# Mutating a nanobody against a Leptospira antibiotic biosynthesis monooxygenase

The target is an antibiotic biosynthesis monooxygenase from Leptospira.

Target sequence: MIVIVSSYKVLEEKIEEFKRVSAEMAKESLETEEGVLRLDVLQGDGDAARFLFIEAYKSEAARKKHLETPQFVSWRRAVPEWFSQGSTSIQYLPIQTDLQK

Starting nanobody, numbered sequentially along the chain: QVQLQESGGGLVQTGGSLRLSCKASGRYISVVEFAWSRQAPGKQREFVASIYVESGNTYYSGSVKGRFTVSRDNAKETVYLQMNDLKPEDSAVYYCAADVDYIEDGLKISGYYWGRGTQVTVSS

Structure prediction before any mutation:
Amino acid sequence: MIVIVSSYKVLEEKIEEFKRVSAEMAKESLETEEGVLRLDVLQGDGDAARFLFIEAYKSEAARKKHLETPQFVSWRRAVPEWFSQGSTSIQYLPIQTDLQK
Amino acid sequence: QVQLQESGGGLVQTGGSLRLSCKASGRYISVVEFAWSRQAPGKQREFVASIYVESGNTYYSGSVKGRFTVSRDNAKETVYLQMNDLKPEDSAVYYCAADVDYIEDGLKISGYYWGRGTQVTVSS
Repeated sequence: MIVIVSSYKVLEEKIEEFKRVSAEMAKESLETEEGVLRLDVLQGDGDAARFLFIEAYKSEAARKKHLETPQFVSWRRAVPEWFSQGSTSIQYLPIQTDLQK
Repeated sequence: QVQLQESGGGLVQTGGSLRLSCKASGRYISVVEFAWSRQAPGKQREFVASIYVESGNTYYSGSVKGRFTVSRDNAKETVYLQMNDLKPEDSAVYYCAADVDYIEDGLKISGYYWGRGTQVTVSS
């Protein structure tokens, strides 16, 4: 199991569209991809243009599969045009999580 | 740090062709996806094309499909955009972008980076 924490900041005029398409992508992935264990879409409380995704995958291979799914590719073609700055994702190994039952 | 450098822009007549290139550089990098976007004056930046490095899968916007081809050099962190049958509406600054994996201070990090852009101008 791996965890990815991804940070984004978007153009103000794209906030509502980013929320919608990100939630749709996350929902589709959680419903259809066995290797996707978590995909939380979080918005900054006090900075509405700032977002954090908490992602959990069964393996690195499962993450790589996710990156080429139709819903992720659709999301990836749209949202980088809305970023106001670069994005970063940092990989972690979970020590304690509710996903390790 | 990751840097992207575009080249190959210029002035071309309607119906002509150009080939853009972009090189990703940085210590211990692995590119996951290259993408091209463009921005015409007074317009929003828009997606043009992308290629996934491992699978080789490509994606195109409807406005360029059939005229543009994205490809990469397997031995280099370099992406190309072959633009054929160019039209005045293709005039824009073309930006290279990449989703890049790297290791920094023992952490596995991914980032999305843009180049500075290269101007393409299509005259009628």

All structures and effects described here come from computational prediction of the binding interface, not from measurement.

## Trial 1: Y52S + G111P

Y52S + G111P is predicted to diminish binding. The nanobody's Y52, in CDR2, lies against target L67 and E68 and hydrogen-bonds to the L67 backbone, while G111 in CDR3 only grazes target S87. The variant has no reliable placement, so either the lost ring or the rigid proline could be responsible.

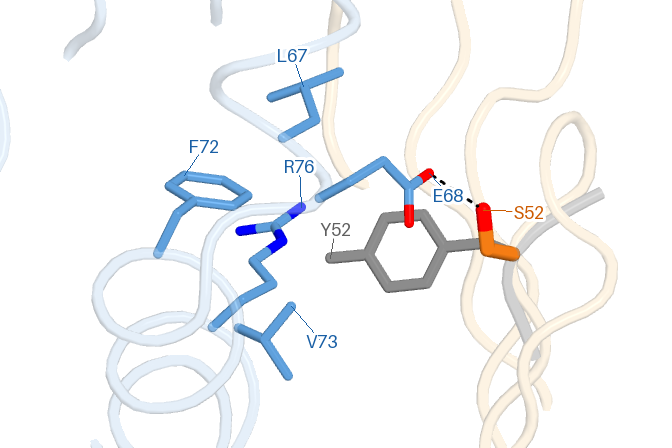
Y52S near target L67, E68 and R76, with the old side chain gray, the new one orange and target residues blue. Each close-up shows one of several predicted models, with close polar atoms joined by dashes; the description keeps to bonds found in a majority of the models.

## Trial 2: S55R + S110L

S55R + S110L is expected to give a weaker binder. Both serines hydrogen-bond to the target: S55 in CDR2 to E68, and S110 in CDR3 to R63. S110 also pairs backbone to backbone with target strand residue S89. The modelled complex is too uncertain to show what either larger replacement does.

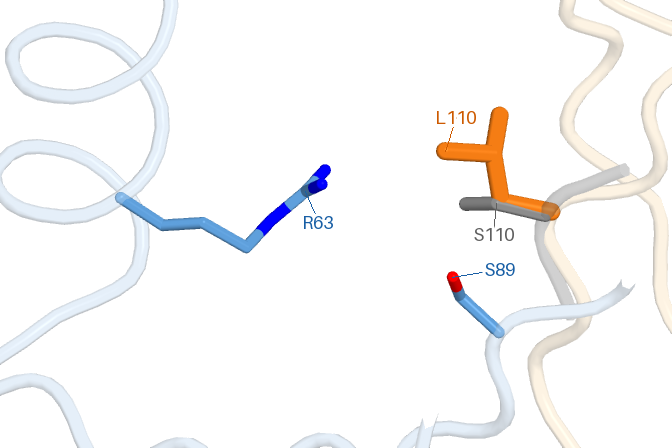
S110L beside target R63 and S89.

## Trial 3: Y52H + Y59V

With Y52H + Y59V, predicted binding is essentially unchanged. The histidine makes no lasting contact, and CDR2 position 59 trades target V73 for R77. Binder S55 and N57 lose their hydrogen bonds to target E68, but new contacts, including framework F47 against target E81, may compensate.

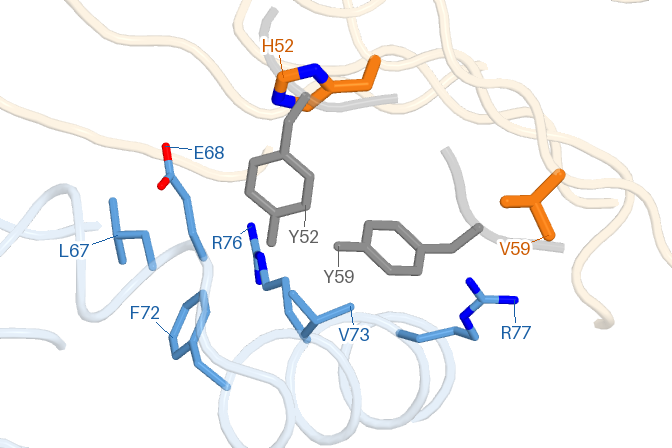
Y52H + Y59V with target L67, E68, V73 and R77.

## Trial 4: Y52L + Y112V

The predicted effect of Y52L + Y112V is negative. The binder's Y112, in CDR3, normally rests against target R76 and P80, a span that valine may be too short to cover. No dependable pose emerges to check this, and Y52 changes too.

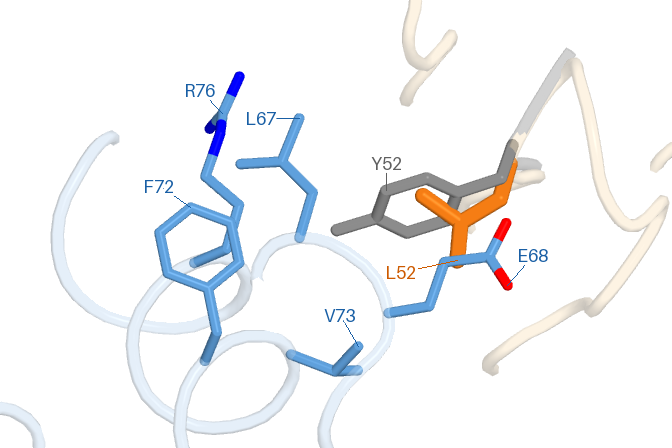
Y52L near target L67, E68 and R76.

## Trial 5: Y52L + S110D

Y52L + S110D leaves predicted binding about the same. The leucine still touches target E68 but gives up L67. The aspartate turns the hydrogen bond with target R63 into a salt bridge and keeps the backbone pairing with S89. Leucine is tolerated here, which casts suspicion on Y112V in trial 4, unless D110 is masking a cost.

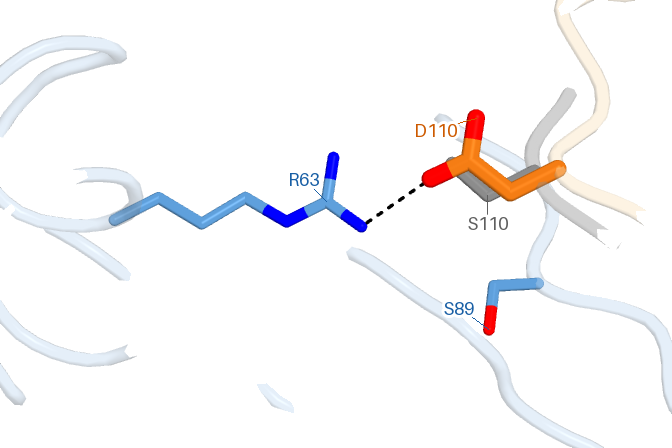
S110D beside target R63 and S89.

## Trial 6: Y52R

Y52R is predicted to bind about as well as the current lead, still the starting design. Arginine forms a salt bridge with target E68, but the tyrosine's L67 contacts go, as do the bonds from binder S55 and N57 to E68. The charge pair seems merely to replace what it displaces.

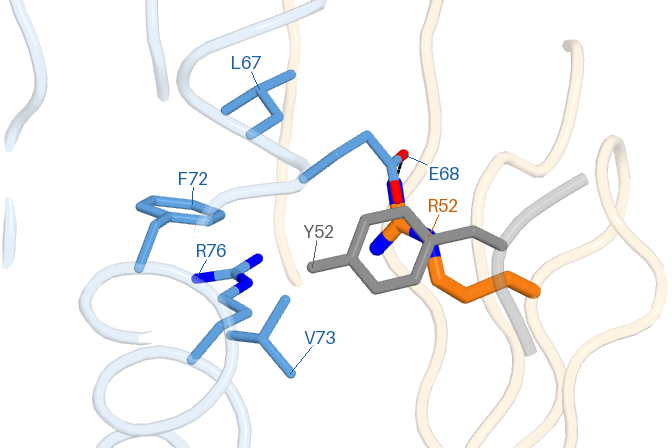
Y52R near target L67 and E68.

## Trial 7: S30Y + S110W

Predicted binding is reduced by S30Y + S110W. The binder's S30, in CDR1, has no stable contact to lose, whereas S110 gives up the hydroxyl that bonds to target R63. With no trustworthy pose, the two aromatic additions cannot be judged separately.

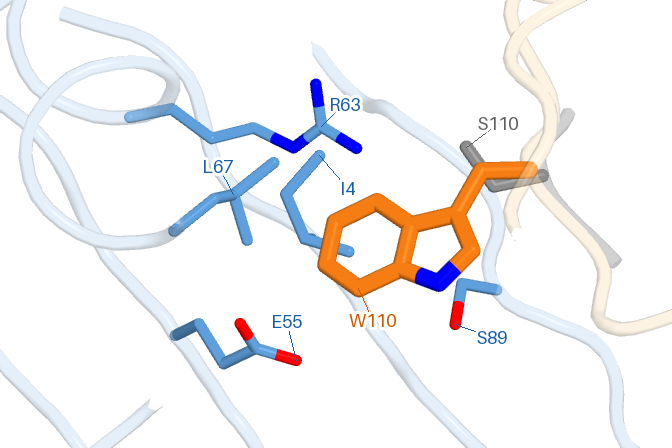
S110W among target I4, E55, R63, L67 and S89.

## Trial 8: S55N

S55N has a neutral predicted effect. Asparagine only brushes target E68, where serine made a hydrogen bond, and binder Y52 lets go of target L67. These contacts appear dispensable in the starting design.

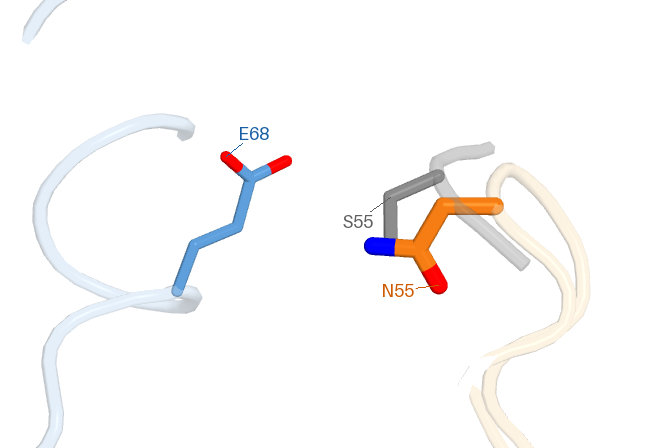
S55N beside target E68.

## Trial 9: N57D

N57D makes little difference to predicted binding. This CDR2 asparagine hydrogen-bonds to target E68, but aspartate, with the same negative charge as E68, finds no steady partner. A new bond from framework R45 to the backbone of target F83 may help offset the loss.

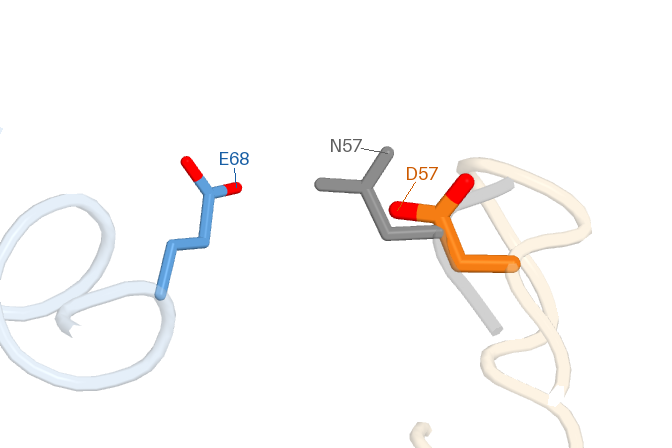
N57D beside target E68.

## Trial 10: F34M

F34M is predicted to boost binding greatly, and it becomes the current lead. Neither residue at this CDR1 position makes sustained contact with the target, so the effect is probably indirect, perhaps through repacking beneath the loops.

Binder V32 now meets target K64, and Y59 both hydrogen-bonds to and leans on target E68. Framework R45 loses its salt bridge with target E81. The grip seems to move toward the helix carrying K64 and E68.

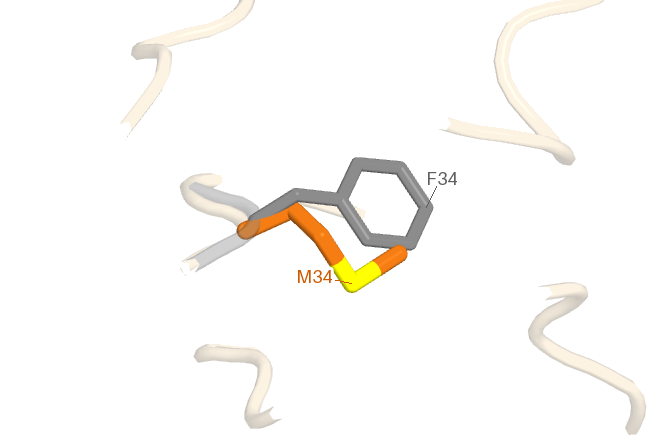
F34M, with the old binder overlaid on the new pose and no target residue close enough to draw.

## Trial 11: N57D

On the F34M lead, N57D is predicted to bind far more weakly. N57 now lies against target E68 as well as bonding to it, and aspartate does neither. The pose shifts, and binder V32 and Y52 lose their hold on the same helix. Compared with trial 9, the design seems to depend more on E68, making a nearby negative charge costly.

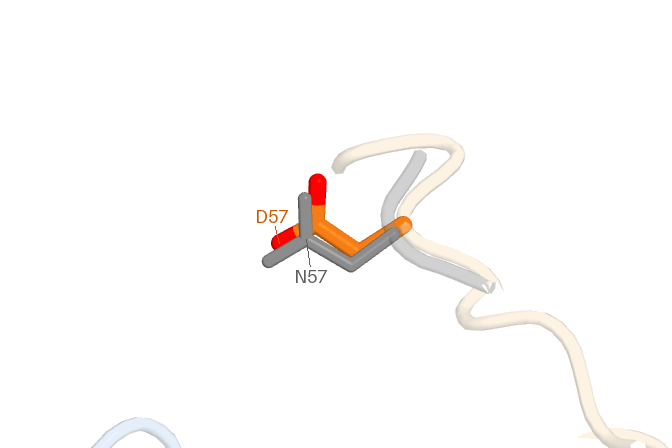
N57D, with the old binder overlaid on the new pose and no target residue within drawing range.

## Trial 12: Y52R + K108N

Y52R + K108N sharply reduces predicted binding. Arginine keeps the bond to the target's L67 backbone and forms a salt bridge with E68, but drops the tyrosine's hydrogen bond to R76. In CDR3, N108 retains the backbone pairing with target Q91 without lysine's side-chain packing. The nanobody shifts, and its S55 and Y59 lose their bonds to E68. Either mutation could contribute.

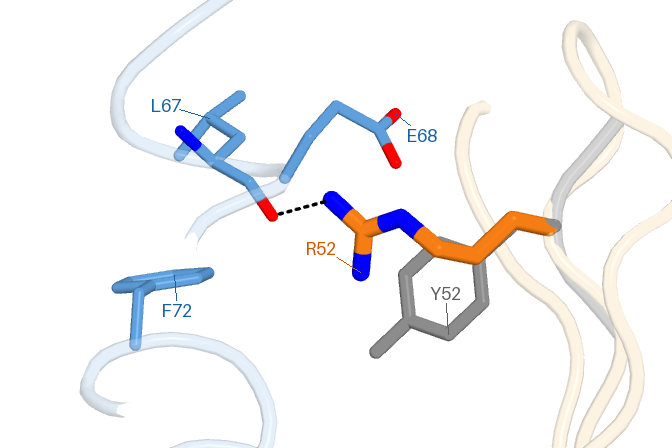
Y52R near target L67, E68 and F72, with the old binder overlaid on the new pose.

## Trial 13: Y52N + N57S

Y52N + N57S is expected to be a much weaker binder. Both original residues engage target E68, and neither shorter replacement keeps a stable contact. Binder S55 and Y59 also lose their bonds to E68 as the pose moves, suggesting that these CDR2 residues work as a unit.

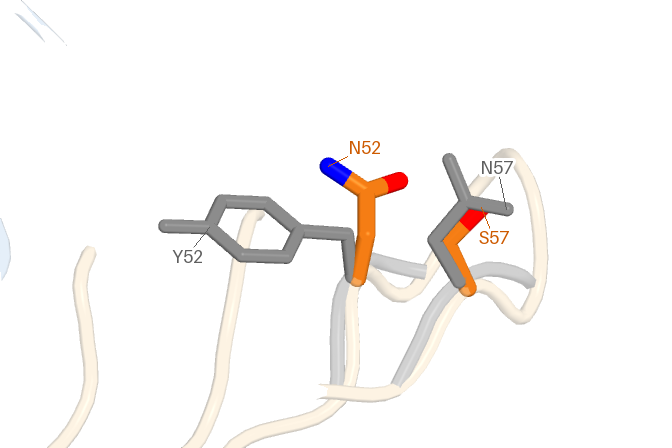
Y52N + N57S, with the old binder overlaid on the new pose and no target residue near enough to show.

## Trial 14: S110W

S110W is predicted to bind more tightly and joins F34M in the current lead. Here the serine offers only its backbone pairing with target S89. Tryptophan keeps that, hydrogen-bonds to target Q91 and nestles among I4, E60, R63, K64 and L67. Binder K108 gains a salt bridge with target E60, while binder D101 loses one with R63.

The broad ring appears to fill space between helix and strands. Trial 7's different result could reflect S30Y or the absence of F34M.

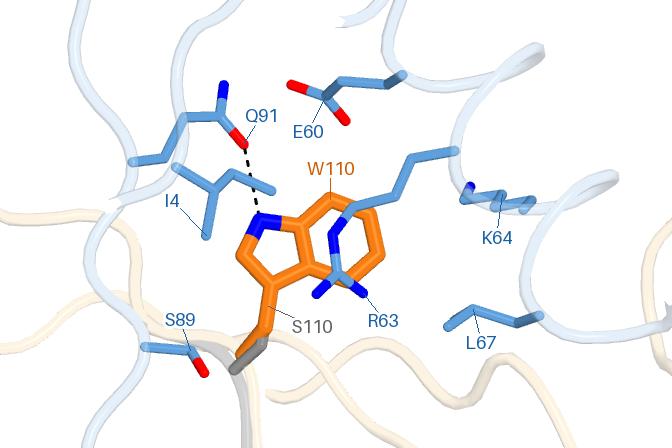
S110W among target I4, E60, R63, K64, L67, S89 and Q91.

## Trial 15: Y52K

Y52K has a strongly negative predicted effect. Tyrosine sits against target E68, but lysine, despite its complementary charge, only skims V73. The pose shifts and binder S55 and N57 lose their bonds to E68, so the ring may help hold CDR2 in place.

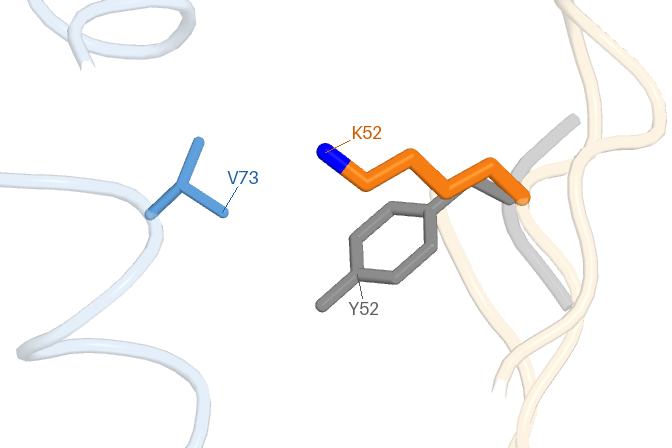
Y52K near target V73, with the old binder overlaid on the new pose.

## Trial 16: Y52K + Y112A

Predicted binding falls steeply with Y52K + Y112A. The pair removes the rings that contact target E68 and R76, and the variant cannot be placed with confidence. Y52K is already damaging alone, so the alanine's share is unknown.

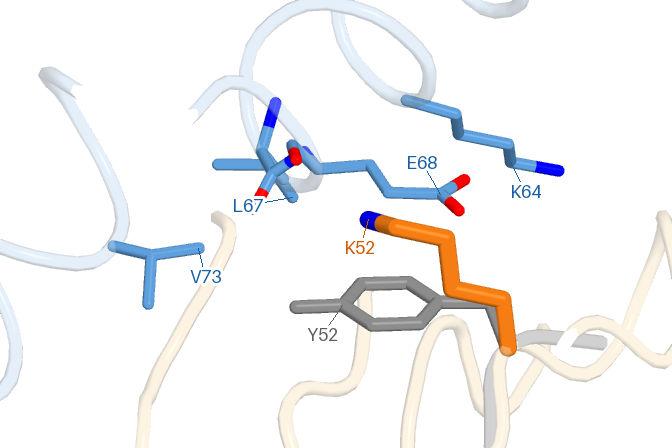
Y52K overlaid on the earlier design's pose, with target K64, L67, E68 and V73.

## Trial 17: Y52R

Y52R is predicted to diminish binding substantially. The tyrosine's contact with target E68 is given up, and no reliable pose shows what arginine does instead. This mutation was neutral in trial 6, which suggests that the improved interface relies on Y52 more than the starting one did.

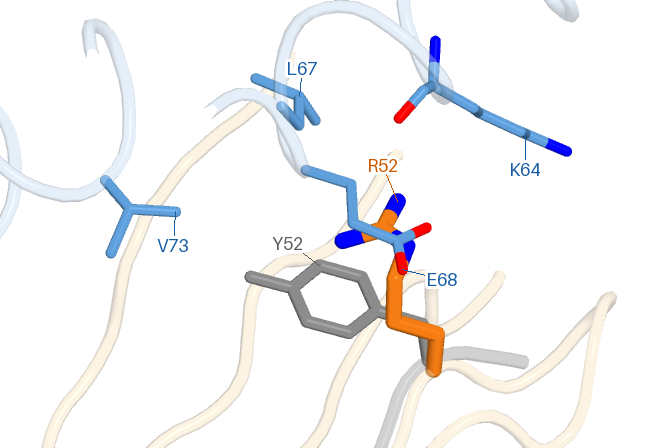
Y52R overlaid on the earlier design's pose, with target K64, L67, E68 and V73.

## Trial 18: I29L + D101F

Predicted binding is improved by I29L + D101F, and both mutations are kept. CDR1 position 29 has no steady target contact before or after. In CDR3, D101 sits near the like charge of target E60, and phenylalanine removes that charge and settles against K64. Binder D99 also gains contact with target L67, and Y112 with P80. Trading repulsion for packing is a plausible explanation, though neither mutation is tried alone.

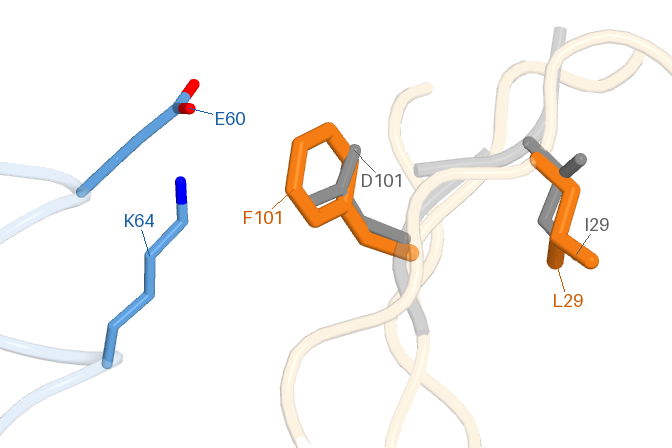
I29L + D101F, with target E60 and K64.

## The resulting design

The best design combines I29L + F34M + D101F + S110W. It is predicted to bind far more tightly than the start, with a confidently modelled interface.

Final sequence: QVQLQESGGGLVQTGGSLRLSCKASGRYLSVVEMAWSRQAPGKQREFVASIYVESGNTYYSGSVKGRFTVSRDNAKETVYLQMNDLKPEDSAVYYCAADVFYIEDGLKIWGYYWGRGTQVTVSS

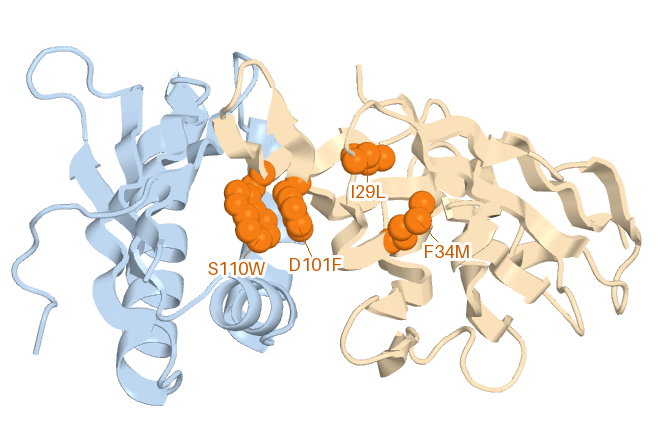
The final complex, with the target pale blue, the binder pale orange and the changed side chains as orange spheres.

## What this target wants

The predictions favor a close fit along the target helix from E60 to E68. On the binder, that means tryptophan at 110 between helix and strands, and nonpolar V32 and F101 against target K64. Methionine at 34 appears to support this fit indirectly.

Target E68 is best served by binder Y52 together with hydrogen-bond donors S55, N57 and Y59. Binder K108 and W110 pair their backbones with target Q91 and S89. Salt bridges link binder K108, E54 and D99 to target E60, K64 and R76, respectively, while the rings of binder Y112 and F47 cover target R76, P80 and R77.

Once F34M is in place, the predictions argue against replacing Y52, even with a positive charge, and against aspartate at 57. An acidic side chain near target E60 may also be worth avoiding. Mutations that are neutral in the starting design can be costly in an improved one.